# Reading a minibinder interface, side chain by side chain

The target, a putative secreted protein from Mycolicibacterium: MDGVLAAVATTIGRLTGRVPTEPQMVFDAMHTPSVVKPGAMMYRGSKTQDRVDLADGLRLLQGHGIRTTRMVCEKVCSAADFLDLQQMLSARGVEVLVGVDETFAVVCGSDRAGGTLTLCSPRDGVSEVPLDEFLSRWDLQIITAQLCSEPEARTVTWRKLRPRRESAGSVPVDRSHHLRGRR

The starting design, a 73-residue minibinder: MEISKEIREFFREFPEAFMEILLRMIKRGEVKIYHNGIEIDLEEFLEFFAENIKADPELKELIREVLRELRRR

In silico complex, binder last:
Amino acid sequence: MDGVLAAVATTIGRLTGRVPTEPQMVFDAMHTPSVVKPGAMMYRGSKTQDRVDLADGLRLLQGHGIRTTRMVCEKVCSAADFLDLQQMLSARGVEVLVGVDETFAVVCGSDRAGGTLTLCSPRDGVSEVPLDEFLSRWDLQIITAQLCSEPEARTVTWRKLRPRRESAGSVPVDRSHHLRGRR
Amino acid sequence: MEISKEIREFFREFPEAFMEILLRMIKRGEVKIYHNGIEIDLEEFLEFFAENIKADPELKELIREVLRELRRR
């Protein structure tokens, strides 16, 4: 299955509890207009050399009631910052996709004490990867995905997003280990 | 002046769970955010966000701090 469609199917399965089949994903992509290829569908079919663009994949997620955001970072963040990001998002039911090795993987979990990420990719399946190794392969793209709740009628209401905080001692706004230039 | 369509769409789709981490990343270094291939103006986004949140004082202070940092660049 196309790598983008596989990542989309995995994301849908993790958020909704029901993994779409490959025929279903292919059918949907072949019958949905592309947001990047004018006048074309997202996909020409499995028996072609075609690929599904990431933007089209994110559009397919919207059809499943899944809201997404894409970030392209300018710098490799520290391992601690990445873990904080992933763990805070995961605790709130937000799935995280990352660009690595010219493909995309779903971050299924992390182990701060062990220093690893669990990645789910179409090529490697579920695998545990040392965090430093991941950061060296990361293409600085992060995609978040979550189920869309019906919008409130009036204004955007933000909830307190932090867990109950113990002031992590000194809460530095600038950390020297972010300046180490780690890969 | 009206908030751009790109900012409105980004704000609607932006995961609430990640705002504090994002603000720290923005303040500390450069990050670029794209919605449907269009770069989001971070200053405009944060101004819109600050006007439209019902957040505790700590988060509002962080937003203002990040805005000051962006304006220095």

The target site combines a strand running from Ile66 to Cys73, the loop after it, and helical stretches around Leu85 and Trp158. Nothing here is measured: structures and binding outcomes alike are computational predictions.

Every substitution is made in the binder and judged against the reference, the best design so far. Initially that is the starting design, which has no reliable docking position, so its residues have no assignable contacts.

## The binder's helices and loops

Problem. Would Phe11 to Ile in helix 1, with Lys27 to Ile in helix 2, be predicted to weaken binding?

Solution. No, it would bind about as well. Ile11 rests against target Trp158, while Ile27 finds no lasting partner. Neither substitution is kept.

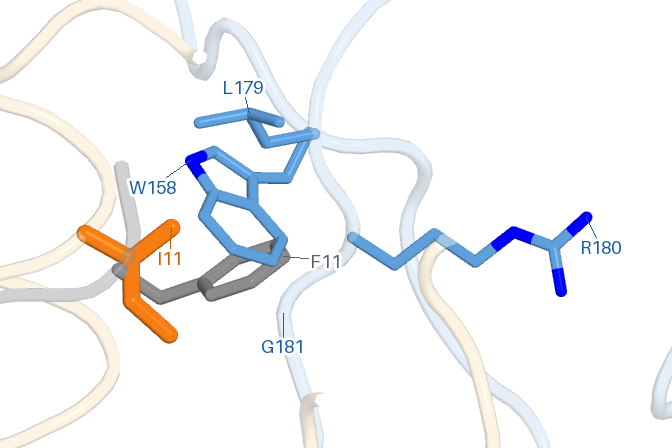
Phe11 to Ile near target Trp158, overlaid on the new pose, with the old side chain gray, the new one orange and target residues blue. The close-ups each come from a single predicted structure, whose polar contacts are dashed; the discussion ignores those that don't recur across predictions.

Problem. Is Phe10 to Met in helix 1, with Lys54 to His in a loop, a predicted gain or loss?

Solution. Seemingly neither. A more flexible hydrophobic side chain and a less basic loop leave the docking unresolved, and the reference stays.

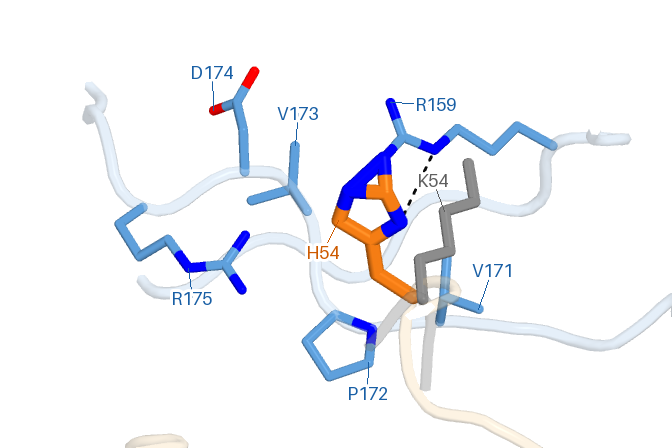
Lys54 to His near target Arg159 and Asp174, overlaid on the new pose.

Problem. Does Glu20 to Leu in helix 2, with Asp56 to Glu in a loop, leave predicted binding intact?

Solution. No, it impairs binding and is dropped. One acid is removed and another lengthened, but without a dependable pose, contacts cannot explain the loss.

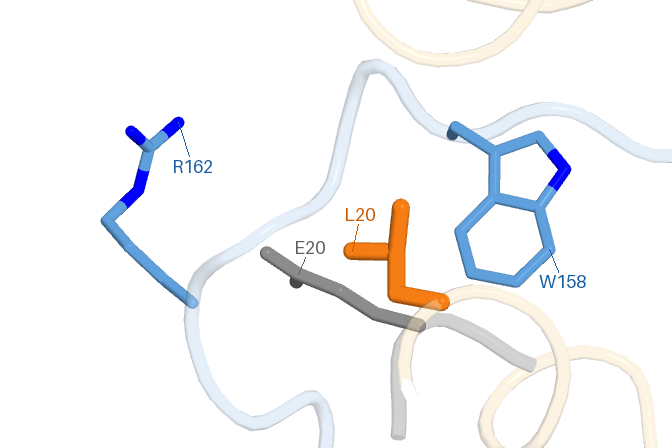
Glu20 to Leu near target Trp158 and Arg162.

Problem. Does Arg12 to Lys in helix 1, with Phe14 to Met in the following loop, make a poorer predicted binder?

Solution. No, an equivalent one. Charge is conserved at 12 and hydrophobicity at 14, the placement stays uncertain, and the reference stands.

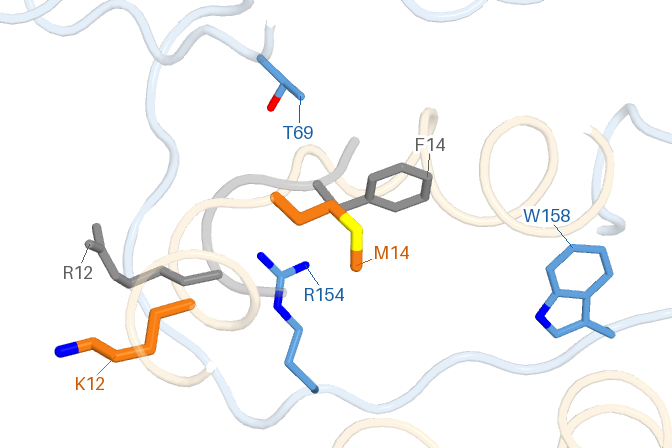
Arg12 to Lys and Phe14 to Met, with target Thr69, Arg154 and Trp158.

Problem. Would Arg24 to Lys in helix 2, with Ile53 to Tyr in a loop, be expected to bind less well?

Solution. No, about as well. Neither the smaller basic group nor the added ring settles the binder, and neither is retained.

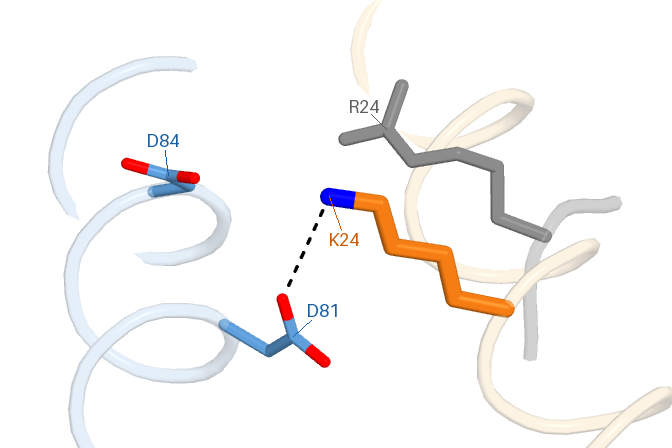
Arg24 to Lys near target Asp81 and Asp84.

Problem. Is Glu16 to Phe in helix 2, with Ile53 to Leu, a gain or a loss in the prediction?

Solution. Seemingly a wash, so the reference is unchanged. Trading an acid for a ring adds hydrophobic surface, yet no trustworthy pose appears.

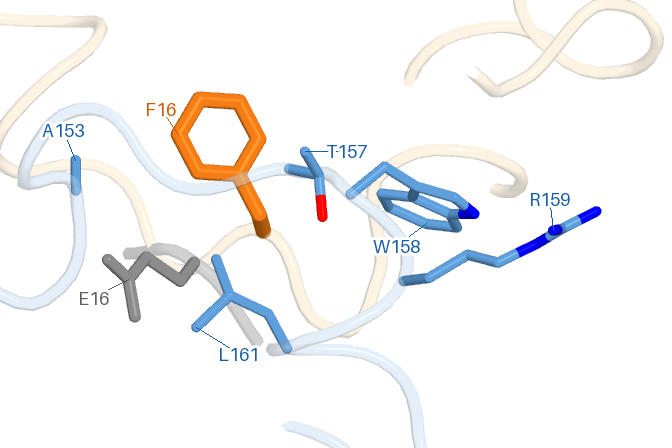
Glu16 to Phe near target Trp158 and Arg159.

## Helix 2, the strand and their surroundings

Problem. Does Met25 to Phe in helix 2, with Lys32 to Arg in the binder's strand, preserve predicted binding?

Solution. Yes, and it improves it, making this design the reference. Phe25 nestles among target Met71, Cys73, Cys77, Asp81 and Leu85. Arg32 lies against target Val72, and their backbones hydrogen-bond. A rigid ring plausibly fills this largely hydrophobic pocket better than methionine, though the two substitutions cannot be credited separately.

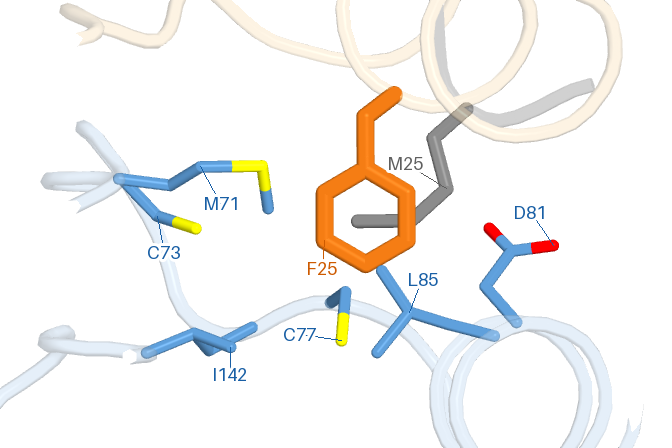
Met25 to Phe among target Met71, Cys73, Cys77, Asp81 and Leu85.

Problem. Loop residue Pro15 leans on target Gln146, and Phe25 occupies its pocket. Does Pro15 to Val with Phe25 to Ile make a poorer predicted binder?

Solution. Yes, far poorer, and the reference holds. The pose becomes unreliable. Smaller, branched isoleucine may underfill the pocket, or the loop may need proline's rigidity.

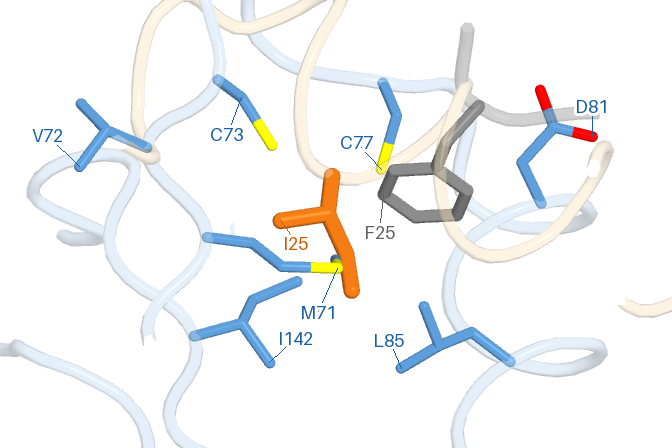
Phe25 to Ile near target Met71, Cys73 and Leu85, laid onto the reference pose.

Problem. In helix 1, Glu9 has no stable partner and Glu13 only grazes target Arg67. Would Glu9 to Ile with Glu13 to Asp lower predicted binding?

Solution. Yes, greatly, with no dependable pose, so both are discarded. Such faint contacts hardly explain it. Removing one acid and shortening another may weaken attraction to Arg67, and aspartate also suits helices less well.

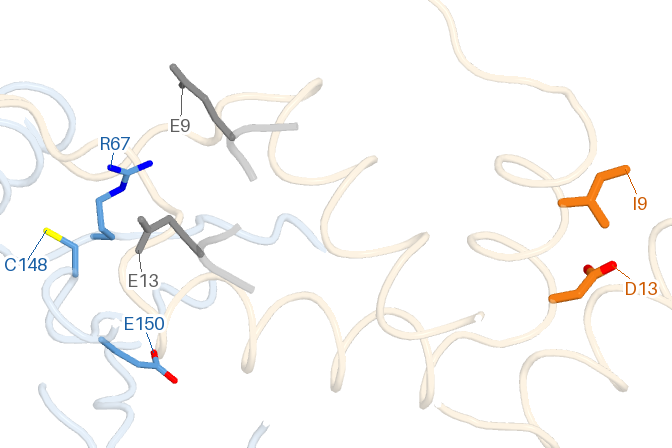
Glu13 to Asp and Glu9 to Ile, with target Arg67, Cys148 and Glu150, laid onto the reference pose.

Problem. Strand residue Tyr34 pairs its backbone with target Arg70 and lies across Arg70 and Val72. Is Tyr34 to Val, with pocket residue Phe25 to His, a predicted gain or loss?

Solution. Seemingly a large loss, and the reference remains. The docking is again uncertain. Histidine brings polarity to a greasy pocket, while valine covers less of the target strand than tyrosine. Either could be responsible.

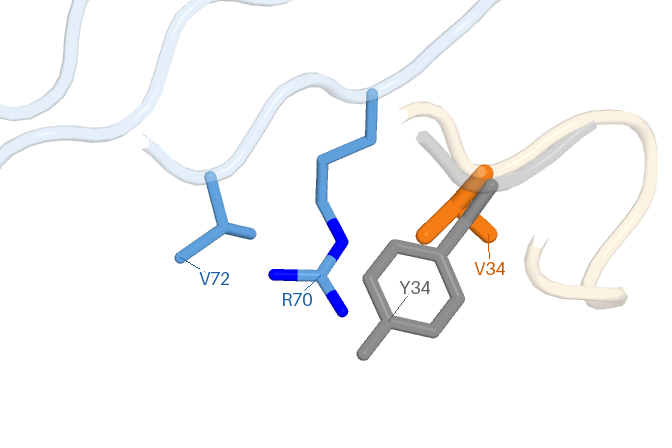
Tyr34 to Val beside target Arg70 and Val72, laid onto the reference pose.

Problem. Arg12 brushes target Pro151, and Glu20 skims target Met88, Trp158 and Arg159. Does Arg12 to Lys with Glu20 to Val leave predicted binding intact?

Solution. Yes, essentially untouched, and the reference stays. Neither new residue holds a contact. As the pose shifts, binder Phe18 meets target Leu85, Arg24 forms a salt bridge with target Asp81, and His35 hydrogen-bonds to target Thr69. Binder Pro15 and Ile21 leave target Gln146 and Met88, respectively. These changes may cancel out.

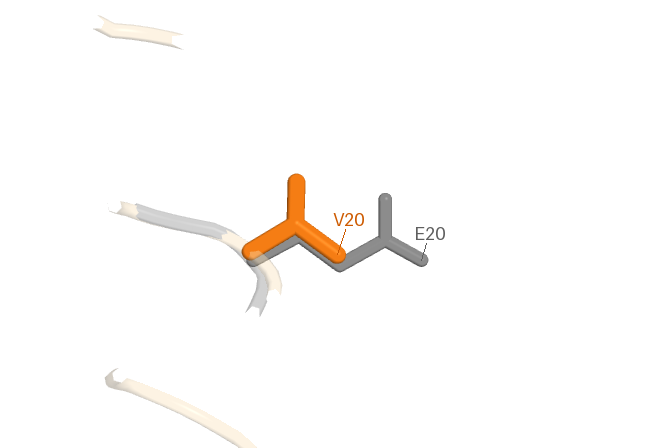
Glu20 to Val, overlaid on the new pose, with no target residue close enough to draw.

Problem. Glu13 lightly touches target Arg67, and Tyr34 lies along target Arg70 and Val72. Does Glu13 to Asp with Tyr34 to Leu give a poorer predicted binder?

Solution. Yes, much poorer, without a credible pose, and it is set aside. Both designs with Asp13 fare badly, as do both lacking Tyr34. Glutamate's reach and tyrosine's flat ring may each matter, but neither is tested alone.

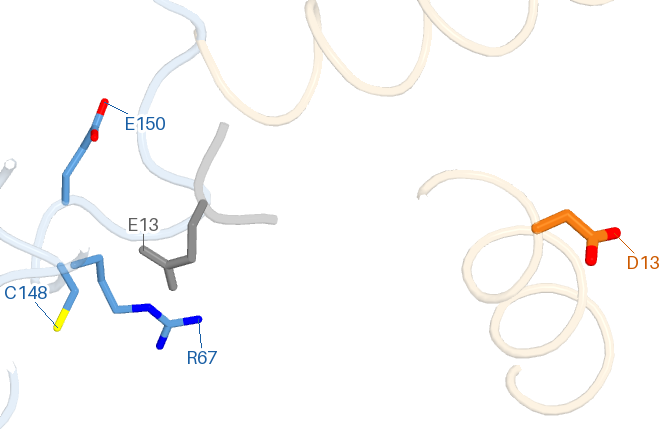
Glu13 to Asp near target Arg67, laid onto the reference pose.

Problem. Ile21 in helix 2 contacts target Leu85 and Met88. Loop residue Glu30 makes a backbone hydrogen bond with target Glu74 and sits against it, acid beside acid. Would Ile21 to Val with Glu30 to Leu be expected to bind less well?

Solution. No, about as well, and neither is adopted. In a shifted pose, Val21 keeps both partners, while Leu30 retains the backbone bond and rests on target Lys75. Relief of the repulsion may be minor, or offset by valine's smaller surface.

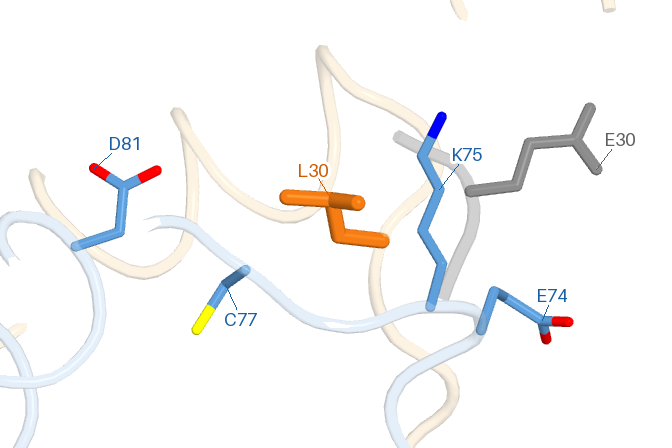
Glu30 to Leu near target Glu74 and Lys75, overlaid on the new pose.

## The strand's ends and the start of helix 2

Problem. Glu16 grazes target Thr155, Val156 and Trp158, while Arg32 pairs with target Val72. Is Glu16 to Thr with Arg32 to Met a predicted gain or loss?

Solution. Seemingly a loss, so the reference stands. The pose is no longer secure. Methionine could make the same backbone bond, so the cause may be lost charge near target Glu74, or threonine's poorer fit in a helix.

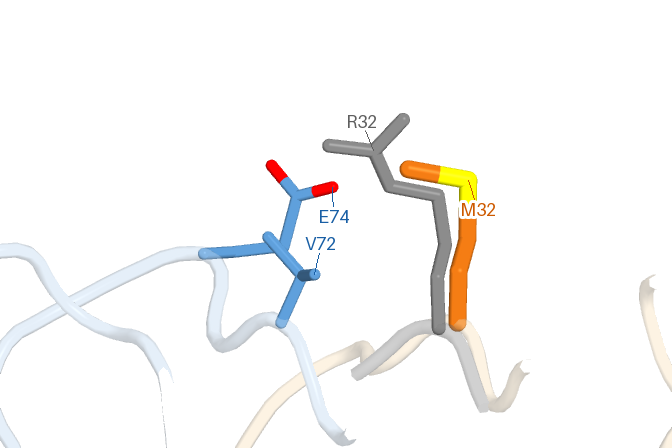
Arg32 to Met near target Val72 and Glu74, laid onto the reference pose.

Problem. Ala17 in helix 2 touches target Arg92, and Asn36, just past the strand, hydrogen-bonds to target Gln62. Does Ala17 to Glu with Asn36 to Gln preserve predicted binding?

Solution. Yes, and it improves it greatly, so this design becomes the reference. Glu17 lies on target Met88 and forms a salt bridge with Arg92. Gln36 rests on target Arg67 and hydrogen-bonds to the backbone of Thr68 through both backbone and side chain.

The pose shifts: binder Glu9 and Glu13 form salt bridges with target Arg67, and Phe14 meets target Leu89. Binder Pro15 leaves target Gln146, Tyr34 leaves target Val72, and Arg28 loses its bridge to target Asp81. Better charge matching and longer strand pairing probably outweigh these losses, though each substitution's share is unknown.

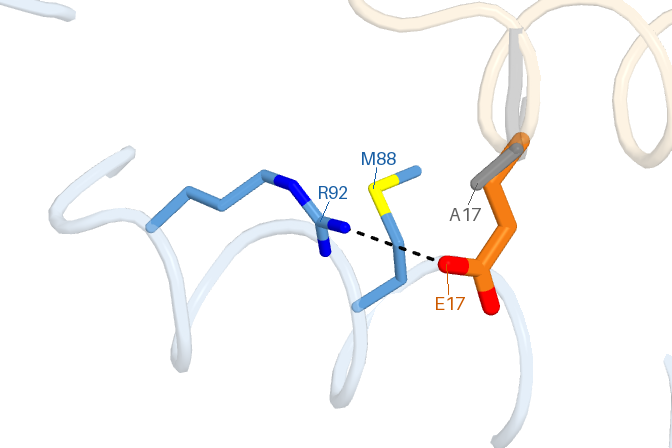
Ala17 to Glu beside target Met88 and Arg92, overlaid on the new pose.

Problem. Pro15 now rests on target Arg92, and Gln36 engages target Arg67 and Thr68. Does Pro15 to Glu with Gln36 to Lys make a poorer predicted binder?

Solution. Yes, far poorer, and neither is kept. Glu15 forms a salt bridge with target Arg67, but Lys36 has no steady partner. In the altered pose, binder Arg32 bridges to target Glu74 and Tyr34 regains target Val72, while Glu9, Phe14 and Leu22 lose target Arg67, Leu89 and Met71, respectively. Arg67 may repel the lysine, and losing proline may loosen the loop.

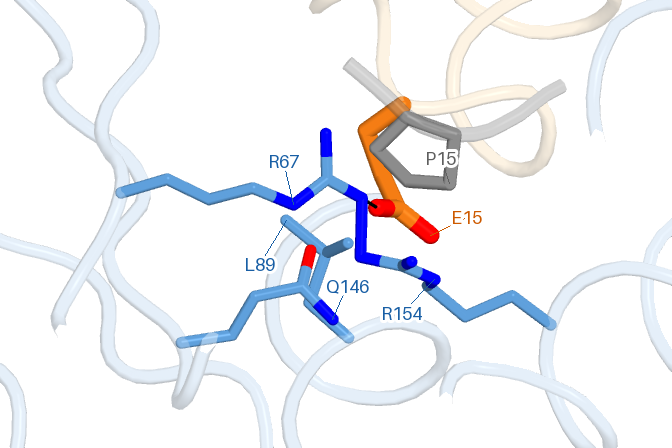
Pro15 to Glu near target Arg67 and Leu89, overlaid on the new pose.

## The whole interface

The best design carries Ala17 to Glu, Met25 to Phe, Lys32 to Arg and Asn36 to Gln. It is predicted to bind far better than the start, with a confidently modelled interface.

Its sequence: MEISKEIREFFREFPEEFMEILLRFIKRGEVRIYHQGIEIDLEEFLEFFAENIKADPELKELIREVLRELRRR

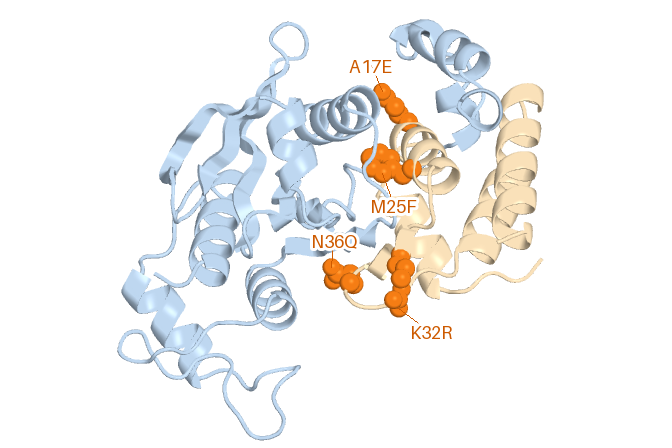
The whole complex, with the target pale blue, the binder pale orange and side chains that differ from the start as orange spheres.

The predictions favor a hydrophobic center: binder Phe25 in the pocket lined by target Met71, Cys73, Cys77, Leu85 and Ile142, with Phe18 and Ile21 covering target Leu85 and Met88. Binder Phe11 and Met19 add packing against target Trp158.

Alongside, they favor backbone pairing of binder residues 30, 32, 34 and 36 with target Glu74, Val72, Arg70 and Thr68, with arginine at 32, tyrosine at 34 and glutamine at 36. Around the rim they favor complementary charges: binder Glu9 and Glu13 for target Arg67, Glu17 for target Arg92, and Arg24 for target Asp81 and Asp84.

Binder positions 12, 20, 21 and 30 tolerate some change. The predictions argue against a smaller or polar residue at 25, an aliphatic one at 34, aspartate at 13, methionine at 32, lysine at 36 and replacing Pro15, although each of these warnings rests on paired substitutions.